# Greasy Groove, Charged Rim: Designing a Helical Binder for a DUF1893 Domain

The target is a DUF1893 domain-containing protein from Oscillospiraceae. Its chosen site poses a mixed chemical problem: neighbouring helices offer a nonpolar surface of proline, methionine, leucine and phenylalanine, while the nearby loops and helix ends bring threonine, asparagine, glutamine, arginine and lysine. A binder has to bury greasy side chains without leaving polar groups poorly satisfied.

Structures and binding outcomes alike are computed here from modelled interfaces, and none has been measured.

Target sequence: MTDAQLHELLKDNGYTLAVLKGDQVVFHSQERGLKPLYQLYRQQPELLRDSVIADKVTGKAAAVLAVLGGAKEVYSDLISEHAFQVLESGGVKTRYGGKAPYIINRTKTGMCPMETLVMDAASPEEGAARLIEFFEGLKEKQNGTEKNERH

The starting binder is a 92-residue minibinder, and it serves as the first baseline.

Starting binder sequence: NVRDFMEKLFEAAYSLYLNYAKENGNFDEKIDEKFKEEGREQGFDVEKIEKKIAKANKKDLLYALDMVLEFVDFFPEDSFLYQVLKKILEKI

Computed backbone of the complex, before any changes:
Amino acid sequence: MTDAQLHELLKDNGYTLAVLKGDQVVFHSQERGLKPLYQLYRQQPELLRDSVIADKVTGKAAAVLAVLGGAKEVYSDLISEHAFQVLESGGVKTRYGGKAPYIINRTKTGMCPMETLVMDAASPEEGAARLIEFFEGLKEKQNGTEKNERH
Amino acid sequence: NVRDFMEKLFEAAYSLYLNYAKENGNFDEKIDEKFKEEGREQGFDVEKIEKKIAKANKKDLLYALDMVLEFVDFFPEDSFLYQVLKKILEKI
């Protein structure tokens, strides 16, 4: 599919994310944020292998997951410079409608918080390790203390 | 590091609640104590966090909102933090 076709795919369906194999959509989401891609990476990573990812907004965290997931191509309506460098260094074909220095946060007061979490990661593997530690830590936080908490 | 970011997210969540409670005149001691309990269980210095929140300006509150909007859906849906934060977000 062309850049224009991938753009229209996202626009016409209200998707923020679509994952394709052989021009077939195998996964899609309308949710804002990294969660759908992160869950796909953790729970169904085989869907990312040799895939084309169409993403409305691609930050560094999403680029890390695309590289490690084995995506062959990413199209983005908007991509950050840091995300672009991760994809190019990871050998992922990269296409986009626009590129920005960083992804702006929702209140337009600075950088998106997700970008800051992985900004200084030295490799995709380090970036993914941070994402996993952080997001799995949020789940454990809600389950209270560890079973062996006594000292 | 990741632990510092978790503390910033907790601070953001607590800040958002305290501002919401102040704006609406509906401060709930049980909710406040639950926040403190959650912070202490994670090893955070809740007293220091409370002092930072007390000094927060409008820009700090907007940052707290951004943090919560970005990460709230990663909490379990039956968790204290998810439920209290989602309720606040519906009102603003």

On the binder, helix 1 lays Val2, Phe5, Met6 and Leu9 near the target's Phe134. Helix 4 runs past the target's Thr107, Pro113 and Met114, and the loop after it reaches Leu138, Lys139 and Gln142. Each candidate below is compared with the baseline of the moment, which changes only when a candidate beats it.

## p.Pro76Asp with p.Leu81Val

What happens when the loop after helix 4 gains a charge and helix 5 gets a smaller nonpolar residue?

Result: predicted binding is weaker, and the baseline stays. Binder Pro76 packs against target Lys139 and Gln142, whereas Asp76 only grazes Gln142 and Asn143. Leu81 packs on Gln142, and Val81 merely brushes it. Met6 picks up Leu138, but this edge probably suffers because both new side chains offer less nonpolar surface. The two effects cannot be separated.

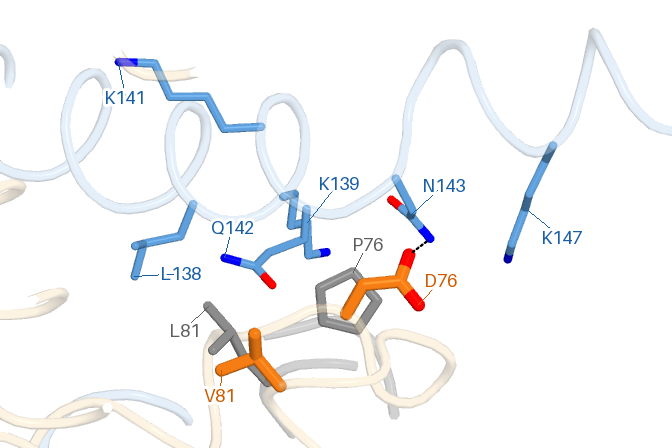
Close-up of p.Pro76Asp and p.Leu81Val near target Lys139, Gln142 and Asn143, with old side chains gray, new ones orange and target residues blue. The close-ups each come from a single predicted structure, whose polar contacts are dashed; a bond that most other predictions lack is treated as absent in the text.

## p.Phe71Met with p.Phe74Met

Can flexible methionines replace two aromatic rings on helix 4?

Result: the pair is expected to reduce affinity, so the baseline is kept. Phe71 packs on target Pro113, Met114, Phe134 and Phe135; Met71 keeps all but Phe135. Met74 actually reaches more residues than Phe74 did, exchanging Lys35 for Gly33, Leu34, Met114 and Phe134 while holding Phe135. Elsewhere, Leu9 loses Leu138 and Asp66 loses a hydrogen bond to Thr107. Giving up two rings at once may cost more than the new contacts return, though the contact list alone does not settle it.

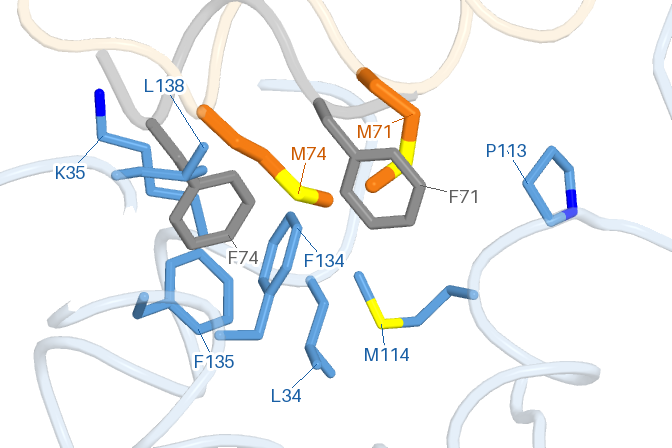
Close-up of p.Phe71Met and p.Phe74Met beside target Leu34, Lys35, Met114, Phe134 and Phe135.

## p.Phe5Ile with p.Phe80Arg

How does the interface respond to a smaller residue on helix 1 and a positive charge on helix 5?

Result: predicted binding is much weaker, and the baseline is unchanged. In the baseline, Phe5 packs on target Pro113, Leu117 and Phe134, while Phe80 lies at the edge, just touching Gln142. The model does not settle on a trustworthy placement for the new complex, so replacement contacts cannot be read. Isoleucine is shorter than phenylalanine and may fill the helix 1 site poorly, but Arg80 could share the blame.

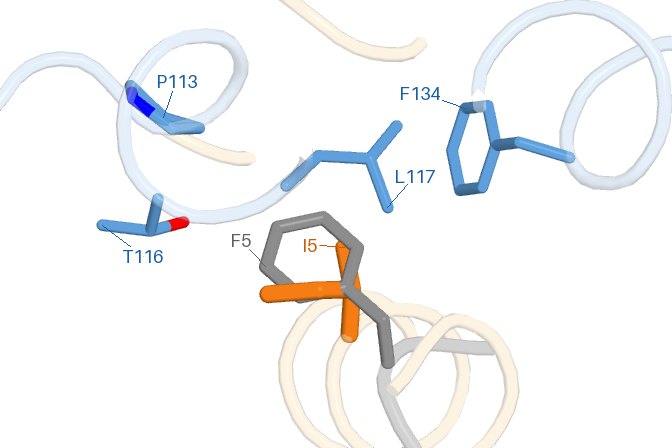
Close-up of p.Phe5Ile near target Pro113, Thr116, Leu117 and Phe134.

## p.Met6Ser with p.Phe71Trp

What if helix 1 loses a long nonpolar side chain while helix 4 gains a larger aromatic one?

Result: this candidate is predicted to diminish binding strongly, and it is not carried forward. Met6 packs on target Phe134 and Gly137, and Phe71 covers Pro113, Met114, Phe134 and Phe135. Once both change, no dependable modelled arrangement remains from which to read contacts. Serine is probably too short to replace methionine's coverage, but the pair does not show how much of the loss comes from Trp71.

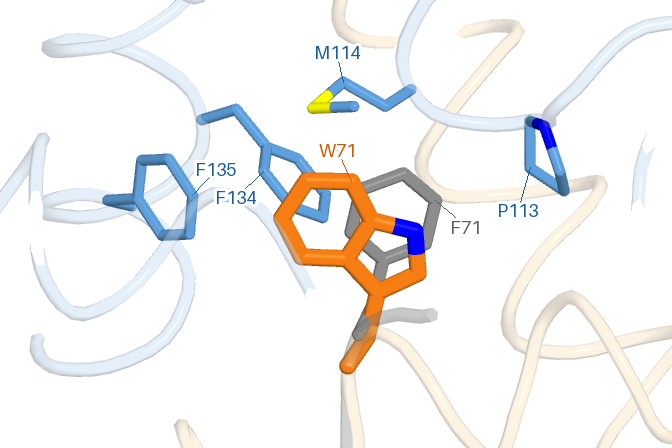
Close-up of p.Phe71Trp near target Pro113, Met114, Phe134 and Phe135.

## p.Glu70Asn with p.Phe75Leu

Does helix 4 need its acid at position 70, and does the following loop need its ring?

Result: the two mutations are expected to hurt binding badly, leaving the baseline in place. Glu70 packs on target Pro113 and Met114; Asn70 makes only marginal contact with them and with Cys112. Leu75 keeps Phe75's contacts with Leu138 and Gln142. Asp66 also loses hydrogen bonds to Asn105 and to the backbone of Thr107. Asparagine is shorter and lacks glutamate's negative charge, a plausible handicap close to target Arg106, although the leucine cannot be cleared.

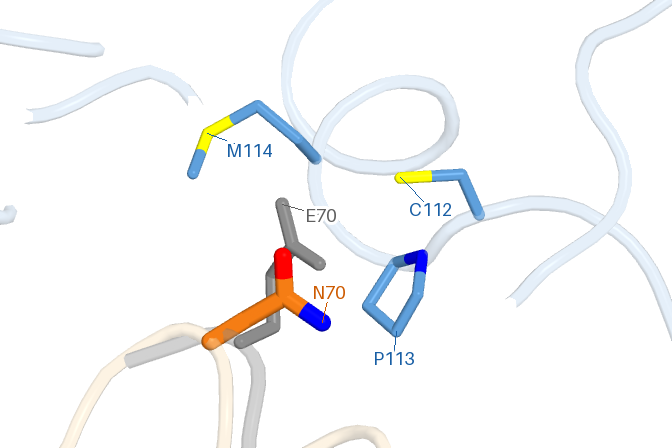
Close-up of p.Glu70Asn near target Cys112, Pro113 and Met114.

## p.Met67Ile

Is a branched side chain a fair substitute for methionine in the middle of helix 4?

Result: predicted binding is greatly reduced, and Met67 remains in the baseline. Both Met67 and Ile67 pack on target Pro113, so the direct contact offers no explanation. The differences lie further off: Leu62 loses Thr107, while Phe75 and Ser79 both lose Gln142. The change in side-chain shape may shift how the binder sits, but the contacts do not prove it.

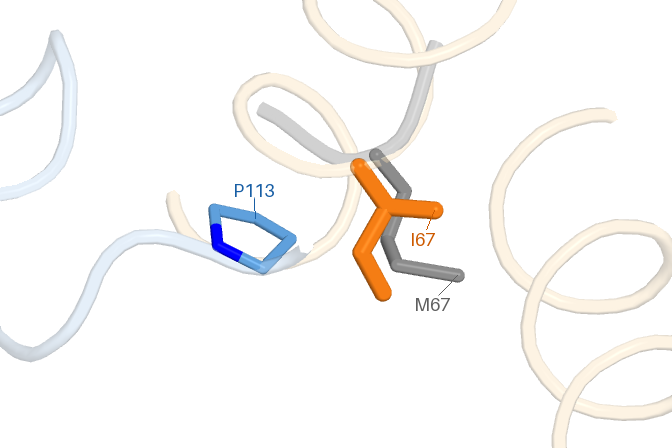
Close-up of p.Met67Ile against target Pro113.

## p.Phe5Met with p.Leu81Met

What do two flexible, nonpolar methionines do on helices 1 and 5?

Result: predicted binding is improved, and this candidate becomes the new baseline. Phe5 packs on target Pro113, Leu117 and Phe134; Met5 keeps the last two and takes up Thr116 in place of Pro113. Met81 retains Leu81's contact with Gln142. Methionine is long enough to stay engaged at position 5 while remaining nonpolar, which may help, but the benefit belongs to the pair until each mutation is tested alone.

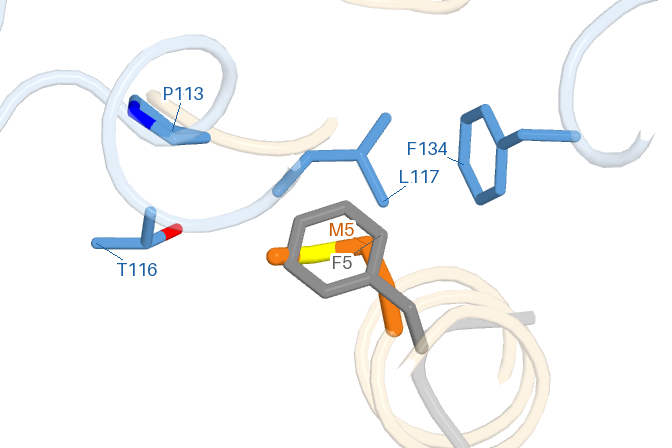
Close-up of p.Phe5Met near target Pro113, Thr116, Leu117 and Phe134.

## p.Val2Tyr with p.Pro76Met

Can larger side chains at the start of helix 1 and in the loop after helix 4 find room?

Result: predicted binding falls sharply, and the baseline with Met5 and Met81 stands. Val2 packs on target Arg130, Glu133 and Phe134, and Pro76 on Lys139 and Gln142. The altered complex has no reliable modelled placement, so the fate of those contacts is unknown. Extra bulk at two sites may be hard to accommodate, and either mutation could be responsible.

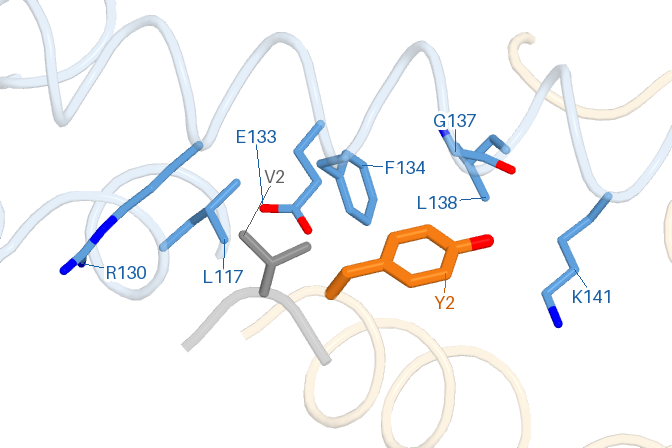
Close-up of p.Val2Tyr near target Arg130, Glu133, Phe134 and Gly137.

## p.Glu38Lys with p.Phe71Tyr

What follows from reversing a charge on helix 2 while adding a hydroxyl to the helix 4 aromatic?

Result: the combination is predicted to be far weaker, so neither mutation is kept. Tyr71 preserves all of Phe71's packing on target Pro113, Met114, Phe134 and Phe135, and adds hydrogen bonds to the backbone of Pro113 and Met114. Glu38, in contrast, has a hydrogen bond to Gln142 that Lys38 loses, keeping only a faint touch. That loss may contribute, but it looks small beside the size of the drop, and Tyr71 is not exonerated by its extra bonds.

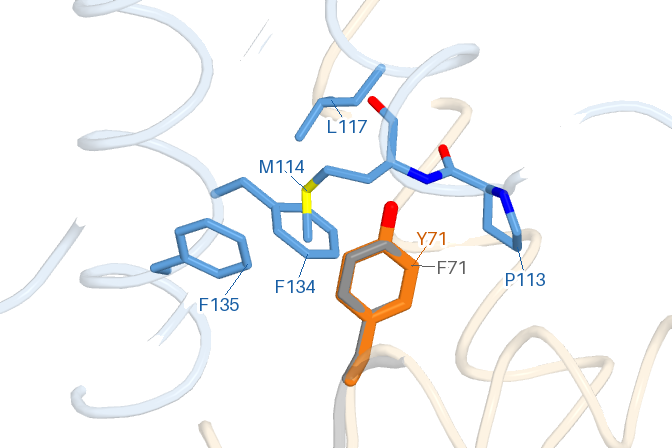
Close-up of p.Phe71Tyr near target Pro113, Met114, Phe134 and Phe135.

## p.Glu70Phe

Would a large aromatic ring suit position 70 on helix 4, beside the target's proline and methionine?

Result: this single mutation is expected to reduce affinity severely, and Glu70 stays in the baseline. Phe70 packs on target Cys112, Pro113 and Met114, one residue more than before. What disappears is Glu70's salt bridge with target Arg106, along with a hydrogen bond from Asp66 to Thr107. Losing the negative charge opposite Arg106 probably outweighs the added greasy contact.

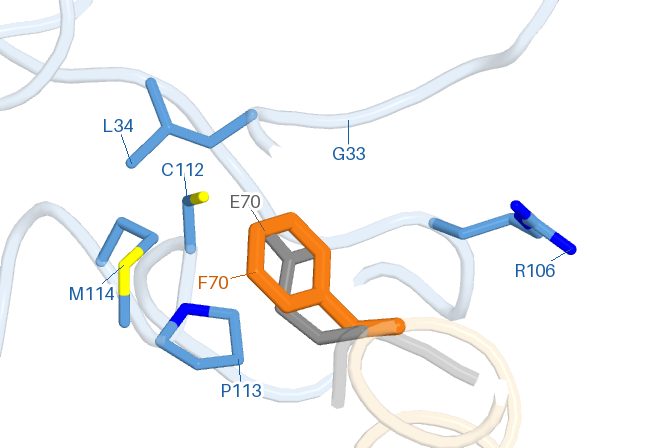
Close-up of p.Glu70Phe near target Arg106, Cys112, Pro113 and Met114.

## p.Glu29Lys

Does a full charge reversal on helix 2 matter at position 29?

Result: predicted binding is essentially unchanged, and the baseline keeps Glu29. Neither the glutamate nor the lysine holds a steady contact with the target. With the side chain away from the interface, its charge probably has little influence there.

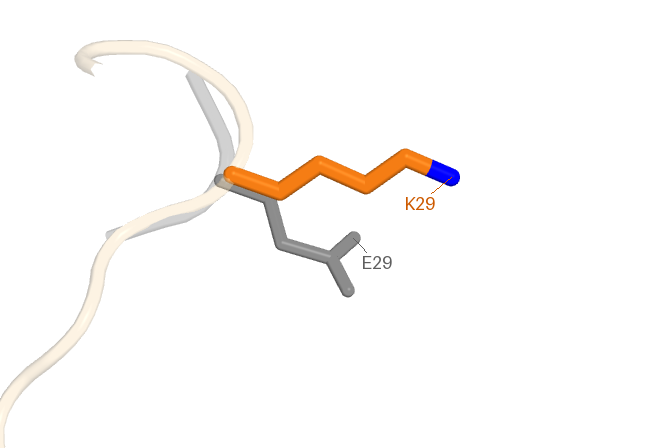
Close-up of p.Glu29Lys, with no target residue near enough to be drawn.

## p.Pro76Leu

Can leucine, also nonpolar, stand in for the loop proline?

Result: predicted binding is far weaker, so Pro76 is retained. Leu76 still packs on target Lys139 but no longer on Gln142. Leu62 trades its packing on Thr109 for a hydrogen bond from its own backbone to Thr107, and Asp66 loses hydrogen bonds to Asn105 and the backbone of Thr107. Leucine's different size and shape may disturb the loop, but these contact changes do not fully explain so large a penalty.

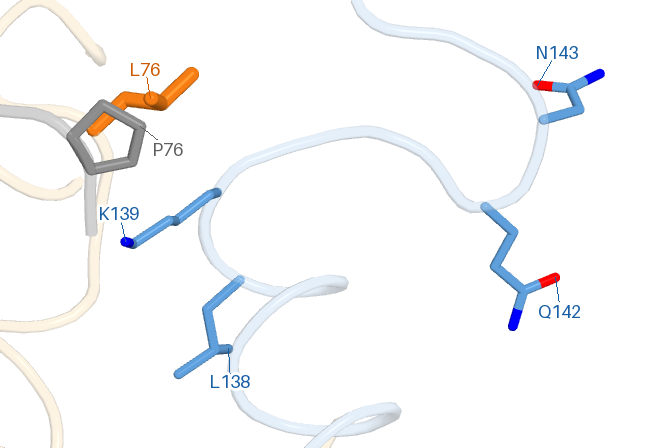
Close-up of p.Pro76Leu near target Leu138, Lys139, Gln142 and Asn143.

## p.Tyr63Asp with p.Met67Ile

How does Ile67 behave in the current baseline when helix 4 also receives an acid at position 63?

Result: the pair is predicted to boost binding, and it becomes the new baseline. Tyr63 only skims target Asn105 and Thr109, while Asp63 forms a hydrogen bond to Thr109. Ile67 maintains the packing on Pro113, and Met5 shifts from Thr116 to Pro113. The small, charged aspartate may suit the polar threonine better than tyrosine does. Ile67 did badly alone in the earlier baseline, so its effect seems to depend on its surroundings; this pair does not measure its share.

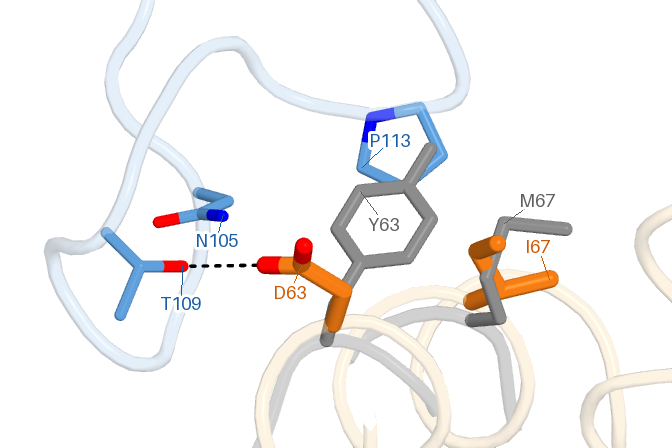
Close-up of p.Tyr63Asp and p.Met67Ile near target Asn105, Thr109 and Pro113.

## p.Asn1Ser with p.Asp78Glu

Do small polar changes at the chain start and in the loop before helix 5 register?

Result: predicted binding stays about the same, and the baseline does not move. Asn1 has only a slight touch on target Leu117, which Ser1 gives up. Asp78 has no steady contact, and Glu78 just reaches Asn143. Met5 loses its packing on Pro113, yet the overall prediction holds. Both sites lie at the fringe, and position 78 keeps its negative charge, so a small effect is plausible.

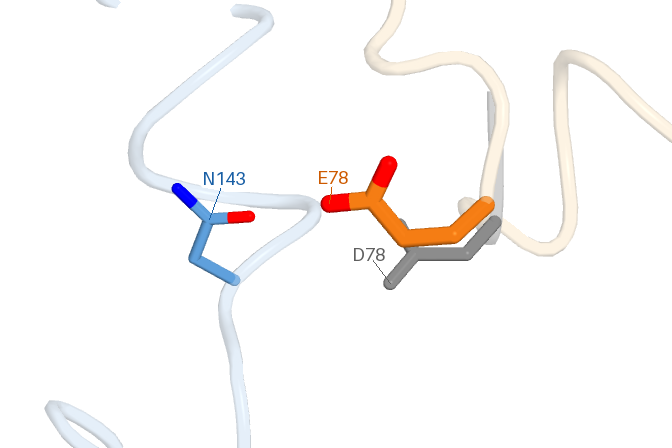
Close-up of p.Asp78Glu near target Asn143.

## p.Asp66Ala

What happens if helix 4 swaps a hydrogen-bonding acid for a small nonpolar residue?

Result: predicted binding is much stronger, and Ala66 enters the baseline. Asp66 has hydrogen bonds to target Asn105, Thr107 and Thr109, and to the backbone of Arg106 and Thr107. Ala66 loses them all but still packs on Asn105 and Thr107. Met5 regains Thr116, and the backbone of Leu62 gains a hydrogen bond to Thr107. One likely reading is that burying a charged aspartate costs more than its hydrogen bonds repay, a cost alanine avoids.

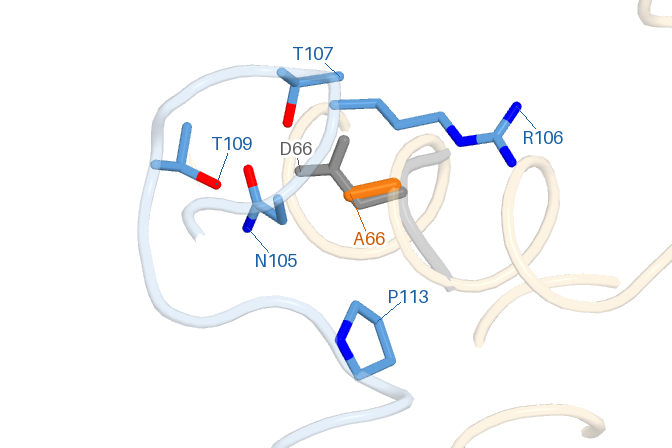
Close-up of p.Asp66Ala near target Asn105, Arg106, Thr107 and Thr109.

## p.Met6Arg with p.Lys87Ser

Can helix 1 carry a long, charged residue at position 6 while helix 5 loses a lysine?

Result: the predicted affinity is level with the baseline, which therefore remains as it was. Arg6 keeps Met6's packing on target Phe134 and Gly137 and adds a hydrogen bond to the backbone of Glu133. Position 87 has no steady target contact before or after. Arginine's length may preserve the coverage, with its new hydrogen bond offset by the cost of placing a charge there.

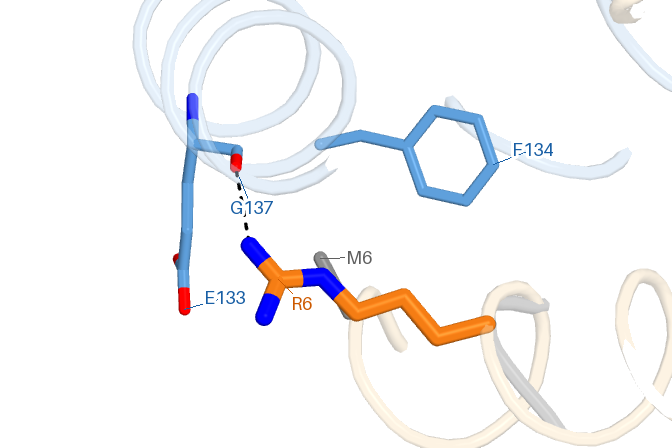
Close-up of p.Met6Arg near target Glu133, Phe134 and Gly137.

## The best design

The overall best is the baseline that gained Ala66. Relative to the start it carries p.Phe5Met, p.Tyr63Asp, p.Asp66Ala, p.Met67Ile and p.Leu81Met, and its predicted binding is far stronger.

Final binder sequence: NVRDMMEKLFEAAYSLYLNYAKENGNFDEKIDEKFKEEGREQGFDVEKIEKKIAKANKKDLLDALAIVLEFVDFFPEDSFMYQVLKKILEKI

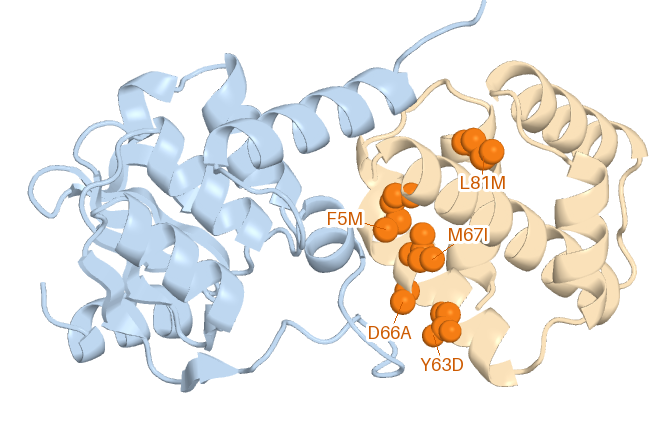
The whole final complex, with the target pale blue, the binder pale orange and the side chains that differ from the start shown as orange spheres.

## What this target wants from a binder

The predictions favor a nonpolar helix 1 against target Leu117 and Phe134. Val2, Met5, Met6 and Leu9 carry that face. Position 5 appears to want a long, flexible nonpolar chain, although its evidence comes from paired mutations. Position 6 seems to need reach more than pure greasiness: arginine is tolerated alongside a distant change, whereas serine appears in a candidate that fails badly in the model.

On helix 4, the predictions favor Phe71 and Phe74 over the replacements tried, but every test of them involved a partner mutation. Glu70 has firmer support, since phenylalanine alone is strongly disfavored there; a negative charge facing target Arg106 looks worth keeping. Position 66 favors small, uncharged alanine over aspartate, while Asp63 may serve the edge near Thr109. A hydrogen bond is therefore not automatically a gain; its surroundings matter. Ile67 should be judged in context, having fared poorly alone and well beside Asp63 in a later baseline.

In the loop, Pro76 is best left alone: leucine by itself is strongly disfavored, and the aspartate and methionine candidates also do worse, though with partners. One untested concern is Asp73, whose negative charge sits close to target Glu31 even as its backbone hydrogen-bonds to Lys35. Positions without steady contact, such as 29, appear free to vary but offer little leverage.